Q: The target is the error-prone repair protein UmuD from Hydrogenophilus.

Target sequence: MYSTGFPSPAEHEWEKPLSLDRYLIAHPLATFFMRVGGDSLIAHGIHPGDILIVDRAVTPKVGDWVIAVEAGSFAVRCVERGQPLMVWGVVVGIARKLR

Starting antibody Fv, numbered sequentially along each chain: VH: QVQLQQPGAELVKPGASVKVSCKASGYSPPILAMYWVKQRPGQGLEWIGRIFIEFDKINYNQKFKGKATLTVDKSSSTAYMQLSSLTSEDSAVYYCAIFALDEDNEAYYWGQGTSVTVSS VL: DIVMTQSQKFMSTSVGDRVSVTCKASQNIDSKLAWYQQKPGQSPKALIYSATWRQSGVPDRFTGSGSGTDFTLTISNVQSEDLAEYFCQQNYSDPSTFGAGTKLELK

A model of the two together, with the target as the first chain:
Amino acid sequence: MYSTGFPSPAEHEWEKPLSLDRYLIAHPLATFFMRVGGDSLIAHGIHPGDILIVDRAVTPKVGDWVIAVEAGSFAVRCVERGQPLMVWGVVVGIARKLR
Amino acid sequence: QVQLQQPGAELVKPGASVKVSCKASGYSPPILAMYWVKQRPGQGLEWIGRIFIEFDKINYNQKFKGKATLTVDKSSSTAYMQLSSLTSEDSAVYYCAIFALDEDNEAYYWGQGTSVTVSS
Amino acid sequence: DIVMTQSQKFMSTSVGDRVSVTCKASQNIDSKLAWYQQKPGQSPKALIYSATWRQSGVPDRFTGSGSGTDFTLTISNVQSEDLAEYFCQQNYSDPSTFGAGTKLELK
Repeated sequence: MYSTGFPSPAEHEWEKPLSLDRYLIAHPLATFFMRVGGDSLIAHGIHPGDILIVDRAVTPKVGDWVIAVEAGSFAVRCVERGQPLMVWGVVVGIARKLR
Repeated sequence: QVQLQQPGAELVKPGASVKVSCKASGYSPPILAMYWVKQRPGQGLEWIGRIFIEFDKINYNQKFKGKATLTVDKSSSTAYMQLSSLTSEDSAVYYCAIFALDEDNEAYYWGQGTSVTVSS
Repeated sequence: DIVMTQSQKFMSTSVGDRVSVTCKASQNIDSKLAWYQQKPGQSPKALIYSATWRQSGVPDRFTGSGSGTDFTLTISNVQSEDLAEYFCQQNYSDPSTFGAGTKLELK
């Protein structure tokens, strides 16, 4: 990330600090968090205990991961062409604690 | 905490209809669906149907098609179940329930139930 | 319709015991199973959803396990307030269906 410029060890120069909220959350009033409970999606990089960042203001597109509503429960699905889903919100990010 | 308010009792005549209300009040996490359950003594619990709040979709148990009609009034946060052509078989406690997202997970809350008595 | 079978209608226990209530689905329902507690004169209270997840506010002595067709609700360190009826429910396929219930009683 930072690789160039002239270091100044005696001074802190702050641009706005990186905030995960600001980075991951475009629509705060439409954004929700959901914990992954199972391991069926590990092959897709979604692990048990992950927090999914779900934005309900985003229009789903083919290739998006979404929270769908199926028979009275949530399901994590990938949007595929020609497959109708009842989409509740689009997964725009994942947070995972490693410790 | 969300609370689901139902009338405690409804006394009705055979052949009539009754409309049972279920009002969500208090702090409410996002509600995705409201559904209804019938309970008679010794008969267990029977799922009647579900309304997905933000979708134009209602699913009925086939057993209750023609008997129950589910609606929602979003402006008052109130769901309704109308039971038609009442018989003694319809005497039961009827619960409304919600499926919601509470913090980071699914949450299920139930009303206290409405006792419907169909008396001849 | 998917039949949910709770083979034990009654279970006897003592305060401090560990008990397990079982539920069997007539077909694979993945993990789309919930557990409810109902005391006399009260509405059902949700304990577990998605087979293993406790709803917020449910004591951690309640644990759910299983997937596919065989599911278990385990109550460790049974308290007197846990003496109630317990139901399973599948949310895999409409119509959603319930087990007939298991009453937990004191010895």

A: Every structure and binding effect here is a computed prediction rather than a measurement.

Q: Can you tell me whether heavy-chain L32N, in CDR-H1, makes this a weaker binder?

A: Yes, a far weaker one is predicted. Heavy-chain Leu32 rests against the target's Phe74 and Trp88, and with asparagine there is no reliable binding pose. A polar amide probably suits that aromatic patch poorly. The starting design remains the current lead.

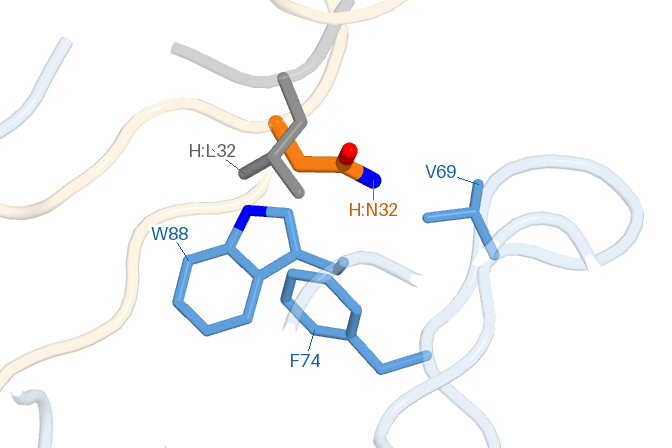
Heavy-chain L32N, with the old side chain gray, the new one orange, and target Val69, Phe74 and Trp88 blue. Dashes in these pictures mark polar contacts in a single prediction; only those that persist from model to model count as bonds in the text.

Q: Would dropping heavy-chain R50E + light-chain W53Q mean missing a better binder?

A: No, drop it; predicted binding declines sharply. Heavy-chain Arg50, in CDR-H2, lies against target Ala71 and Gly72, while light-chain Trp53, in CDR-L2, covers target Arg35 and Gly37. The variant has no dependable pose, which could reflect the charge reversal, the missing ring or both.

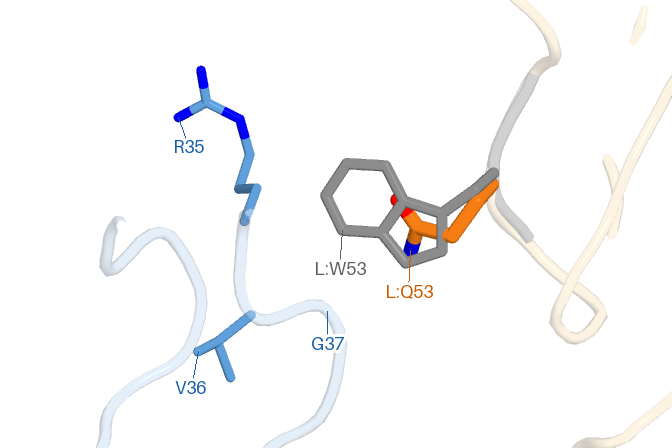
Light-chain W53Q, overlaid on the earlier pose, with target Arg35, Val36 and Gly37.

Q: Does heavy-chain F55T + E106T reduce affinity?

A: Yes, modelled affinity falls steeply. Heavy-chain Phe55, in CDR-H2, meets target Met86 and Val87, and heavy-chain Glu106, in CDR-H3, meets target Phe74. The variant cannot be placed with confidence. Threonine may be too short at either site, but the effects cannot be separated.

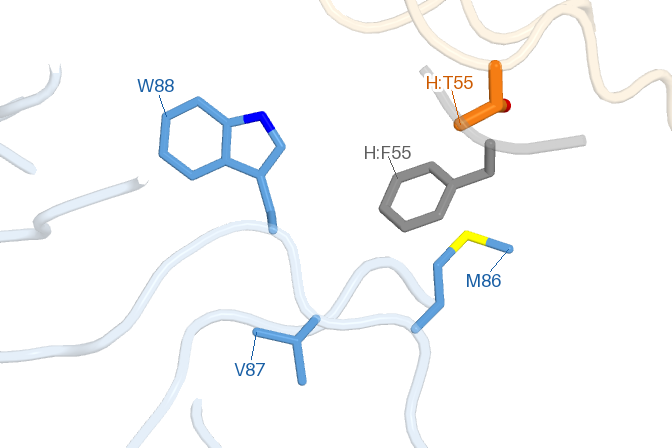
Heavy-chain F55T with target Met86, Val87 and Trp88.

Q: Does the heavy-chain Y108T design lose affinity?

A: No, predicted affinity is about the same, and the current lead stays. Heavy-chain Tyr108, in CDR-H3, only grazes target Gly72, and threonine makes no lasting contact, so the ring seems to contribute little. Meanwhile, heavy-chain Leu32 trades target Trp88 for Val69.

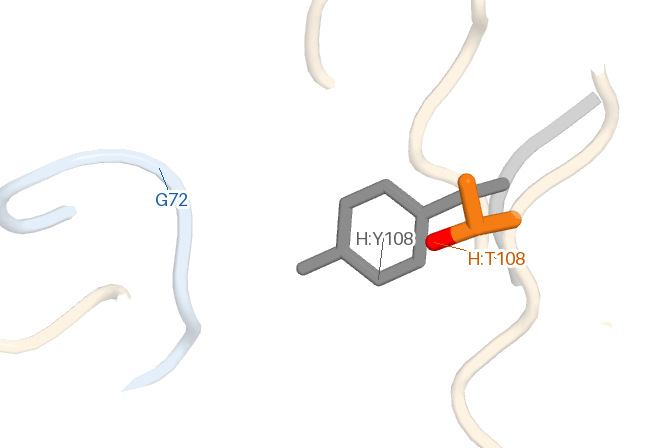
Heavy-chain Y108T with target Gly72.

Q: I wonder whether light-chain S96W, in CDR-L3, weakens binding.

A: It is predicted to strengthen it, in fact, and this design becomes the current lead. Serine has no stable contact, whereas tryptophan lies over target Ala71 and Gly72 and hydrogen-bonds to the Ala71 backbone. Such small residues probably leave the loop accessible to a broad ring. Neighbours adjust too: heavy-chain Phe55 gains target Val69 and Trp88, while heavy-chain Phe99 loses target Gly72.

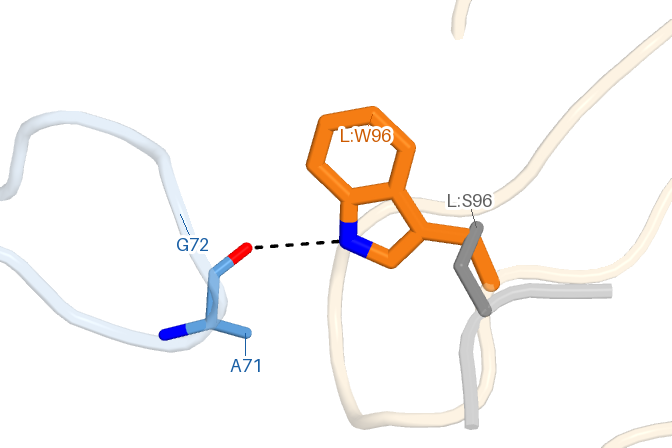
Light-chain S96W with target Ala71 and Gly72.

Q: If I set aside heavy-chain K57R, in CDR-H2, do I miss a better binder?

A: No, computed binding is far worse than the current lead's. Both lysine and arginine contact target Met86, but the binder's pose shifts. The charge is conserved, so side-chain shape may matter, though the contacts do not explain so large a loss.

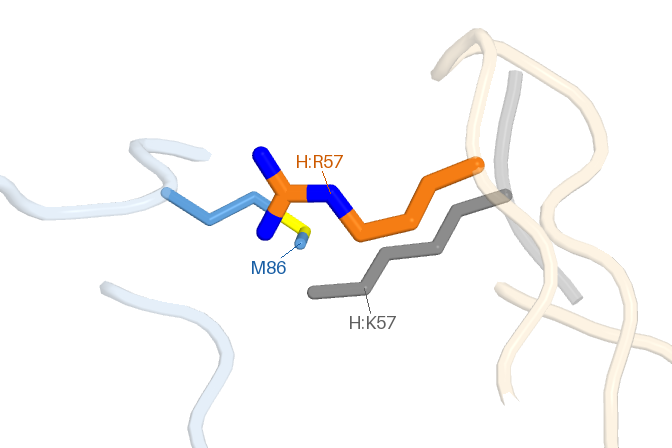
Heavy-chain K57R with target Met86.

Q: Does heavy-chain F52T, in the same loop, lower affinity?

A: Yes, affinity is expected to decrease. Heavy-chain Phe52 sits against target Val69, Gly72 and Met86, while threonine only brushes Val69. Among other rearrangements, heavy-chain Phe55 loses target Trp88. A small side chain apparently leaves this largely nonpolar surface underfilled.

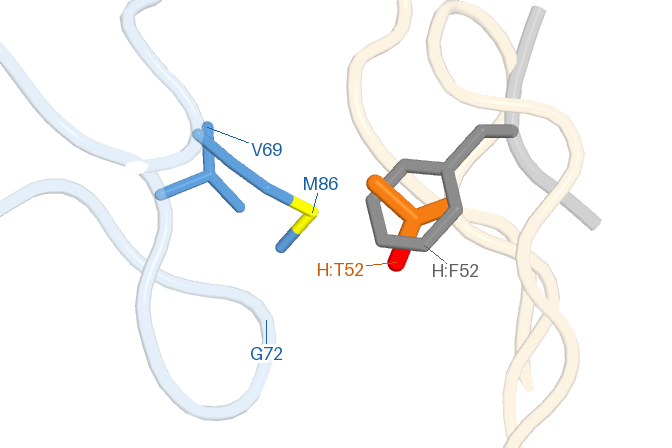
Heavy-chain F52T with target Val69, Gly72 and Met86.

Q: Does the light-chain K32S design give up affinity?

A: Yes, a large loss is predicted. Light-chain Lys32, in CDR-L1, hydrogen-bonds to the backbone of target Phe74. With serine no convincing pose emerges, plausibly because its hydroxyl cannot reach that strand.

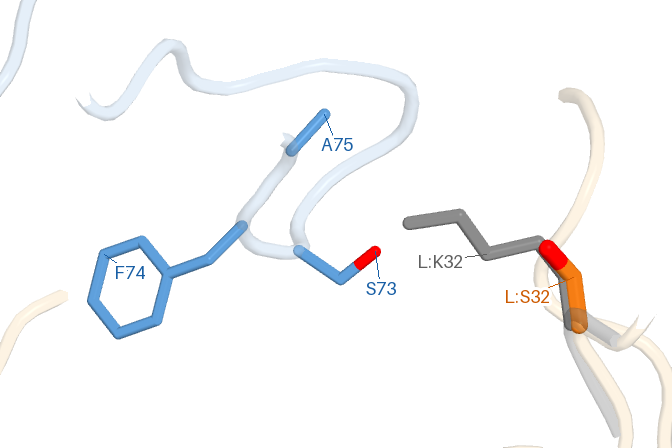
Light-chain K32S, overlaid on the earlier pose, with target Ser73, Phe74 and Ala75.

Q: Might heavy-chain L101S, in CDR-H3, make a weaker binder?

A: Yes, much weaker in the predictions. Heavy-chain Leu101 nestles among target Phe32, Met34, Phe74 and Trp88, and the serine variant has no trustworthy pose. Leucine probably plugs this hydrophobic cluster in a way that small, polar serine cannot.

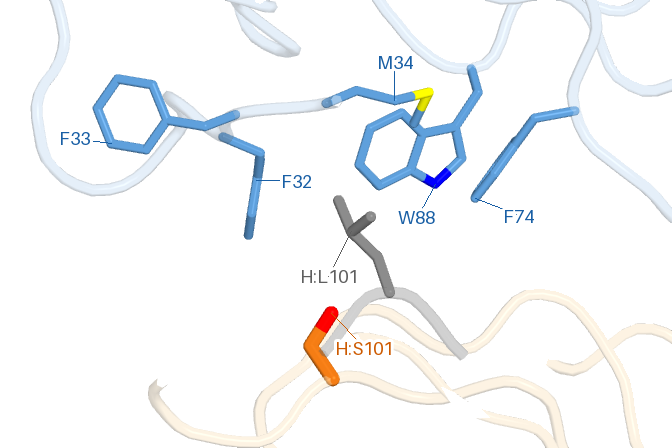
Heavy-chain L101S, overlaid on the earlier pose, with target Phe32, Phe33, Met34, Phe74 and Trp88.

Q: Would leaving out light-chain Y92E, in CDR-L3, cost me a better binder?

A: No, leave it out; modelled binding declines greatly. Light-chain Tyr92 only skims target Ala71, yet glutamate leaves the pose uncertain. That slight contact does not explain the result; perhaps the ring supports neighbouring loops, or the new charge is unwelcome.

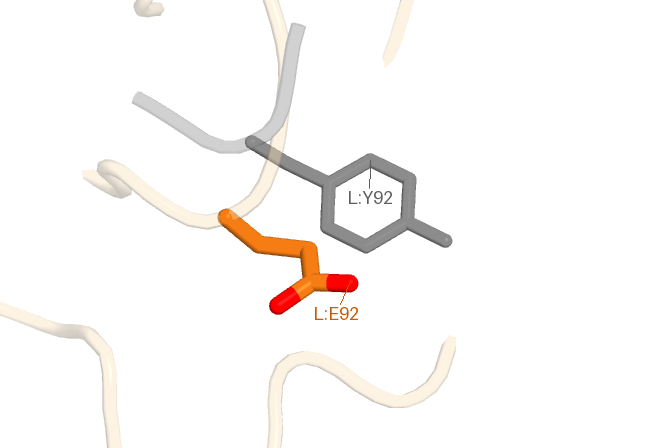
Light-chain Y92E, with no target residue near enough to be drawn.

Q: Does heavy-chain D104F + light-chain D94F reduce affinity?

A: Yes, predicted affinity drops a long way. In CDR-H3, heavy-chain Phe104 keeps aspartate's contacts with target Phe33 and Ile51 and its backbone hydrogen bond to Arg35, but loses the salt bridge and packing with that arginine. In CDR-L3, light-chain Phe94 turns a glancing contact with target Ala71 into a fuller one. Elsewhere, heavy-chain Arg50 and Phe52 lose target Gly72, and heavy-chain Leu101 loses target Trp88. Added bulk may disturb the fit, but neither replacement can be singled out.

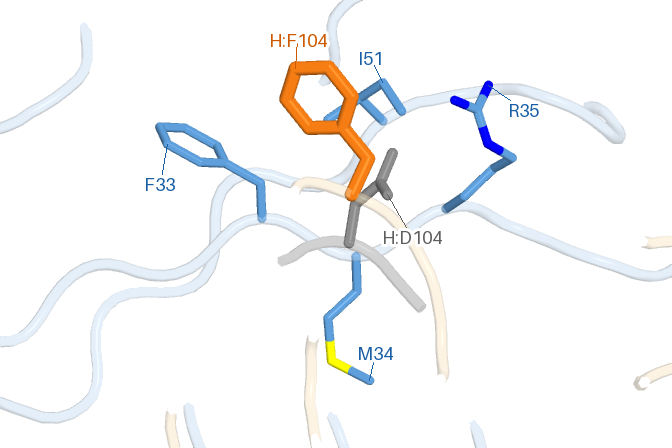
Heavy-chain D104F with target Phe33, Met34, Arg35 and Ile51.

Q: Does the heavy-chain K57V design lose affinity?

A: Yes, the computed loss is large. Heavy-chain Lys57 leans on target Met86, and valine yields no reliable pose. Since arginine also fares badly, lysine's slender, flexible shape may be what matters, beyond its charge.

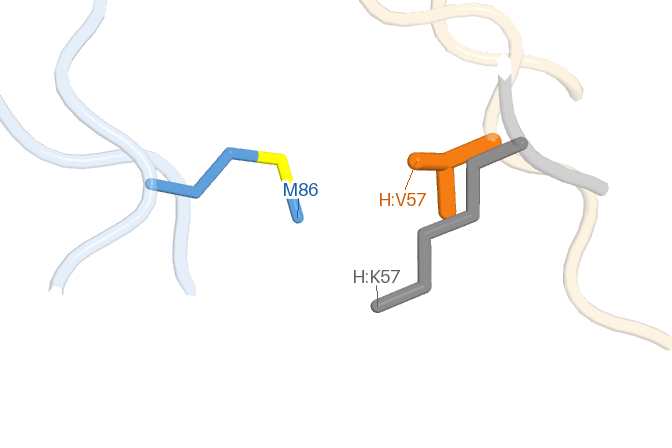
Heavy-chain K57V with target Met86.

Q: Could you tell me whether heavy-chain F52Y + light-chain T52Q gives a weaker binder?

A: Not weaker; it is predicted to be stronger and becomes the current lead, retaining light-chain S96W. Heavy-chain Tyr52 keeps the ring's contacts with target Val69, Gly72 and Met86 and adds a hydrogen bond to the Gly72 backbone. In CDR-L2, light-chain Gln52 just reaches target Gly37, where threonine has no persistent contact, and light-chain Trp53 gains target Gly49. The new hydroxyl is a plausible contributor, but the replacements arrive together, so neither earns sole credit.

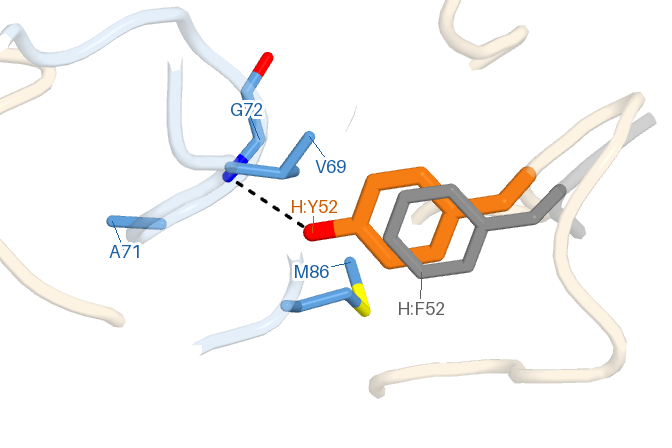
Heavy-chain F52Y with target Val69, Ala71, Gly72 and Met86.

Q: If I drop heavy-chain N105D, in CDR-H3, am I missing a better binder?

A: No, it is expected to bind about the same, so the current lead stands. Asparagine hardly meets target Arg35, whereas aspartate forms a salt bridge with it, and light-chain Trp53 gains a hydrogen bond to the target's Val36 backbone. The cost of stripping water from the charges may cancel those gains.

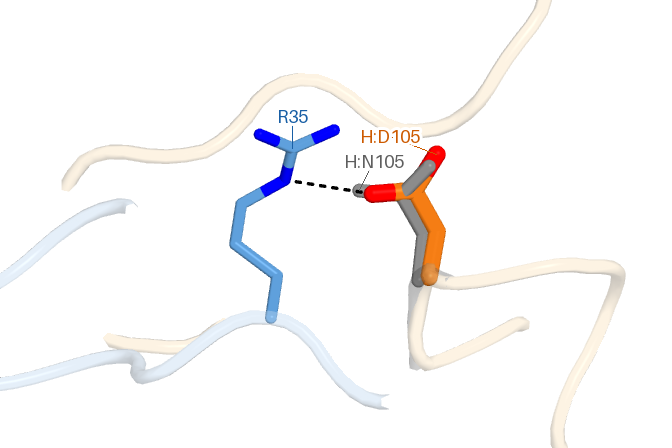
Heavy-chain N105D with target Arg35.

Q: Does heavy-chain D104V reduce affinity?

A: No, predicted affinity increases, making this the current lead. Valine gives up the salt bridge to target Arg35 but rests against that residue, keeping the backbone hydrogen bond to it and the contacts with target Phe33 and Ile51. Heavy-chain Asn105 and light-chain Tyr49 now hydrogen-bond to the same arginine, and heavy-chain Glu106 regains target Phe74. A compact, beta-branched side chain probably suits these strands, while other groups satisfy the arginine.

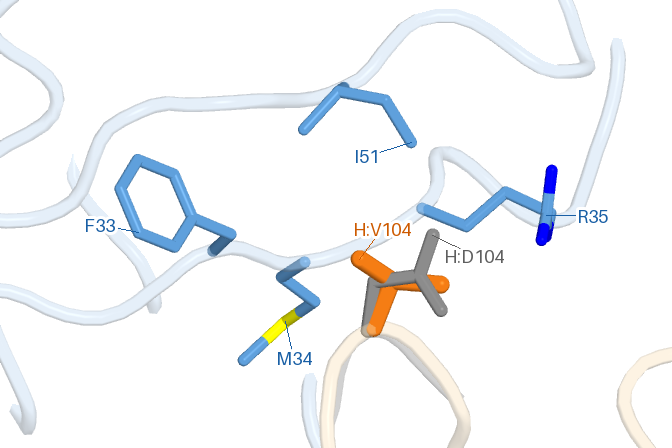
Heavy-chain D104V with target Phe33, Met34, Arg35 and Ile51.

Q: Which design is best overall?

A: The one carrying heavy-chain F52Y + D104V and light-chain T52Q + S96W. It is predicted to bind far better than the start, with a confidently modelled interface.

Its sequence: VH: QVQLQQPGAELVKPGASVKVSCKASGYSPPILAMYWVKQRPGQGLEWIGRIYIEFDKINYNQKFKGKATLTVDKSSSTAYMQLSSLTSEDSAVYYCAIFALDEVNEAYYWGQGTSVTVSS VL: DIVMTQSQKFMSTSVGDRVSVTCKASQNIDSKLAWYQQKPGQSPKALIYSAQWRQSGVPDRFTGSGSGTDFTLTISNVQSEDLAEYFCQQNYSDPWTFGAGTKLELK

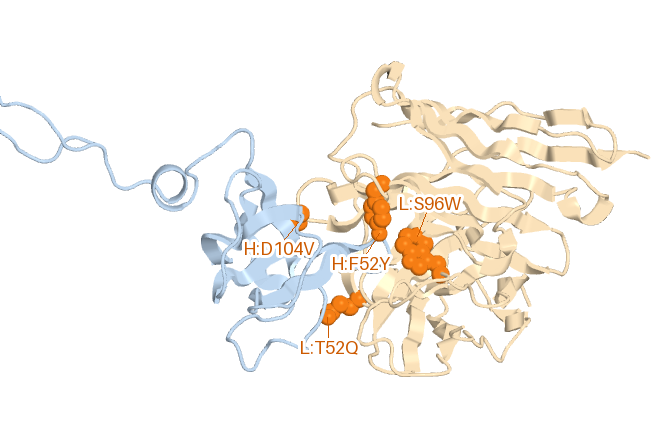
The whole final complex, with the target pale blue, the binder pale orange and side chains that differ from the start as orange spheres.

Q: What does this target want from a binder?

A: The predictions favor hydrophobic cover for its strands: heavy-chain Leu101 among target Phe32, Met34, Phe74 and Trp88, heavy-chain Leu32 beside target Val69 and Phe74, and compact heavy-chain Val104 against target Phe33 and Ile51. Around the target's Ala71 and Gly72, they favor rings that also hydrogen-bond to backbone, namely light-chain Trp96 and probably heavy-chain Tyr52. Light-chain Lys32 supplies a long donor to the target's Phe74 backbone. Heavy-chain Arg50 and Phe55 and light-chain Trp53 look worth keeping, though that evidence comes from paired replacements.

They disfavor small or polar substitutes for the two leucines, removing the ring at heavy-chain position 52, and shortening light-chain Lys32. Heavy-chain Lys57 and light-chain Tyr92 are best left alone despite their modest contacts. At target Arg35, they favor packing and hydrogen bonds, with no clear reward for a salt bridge.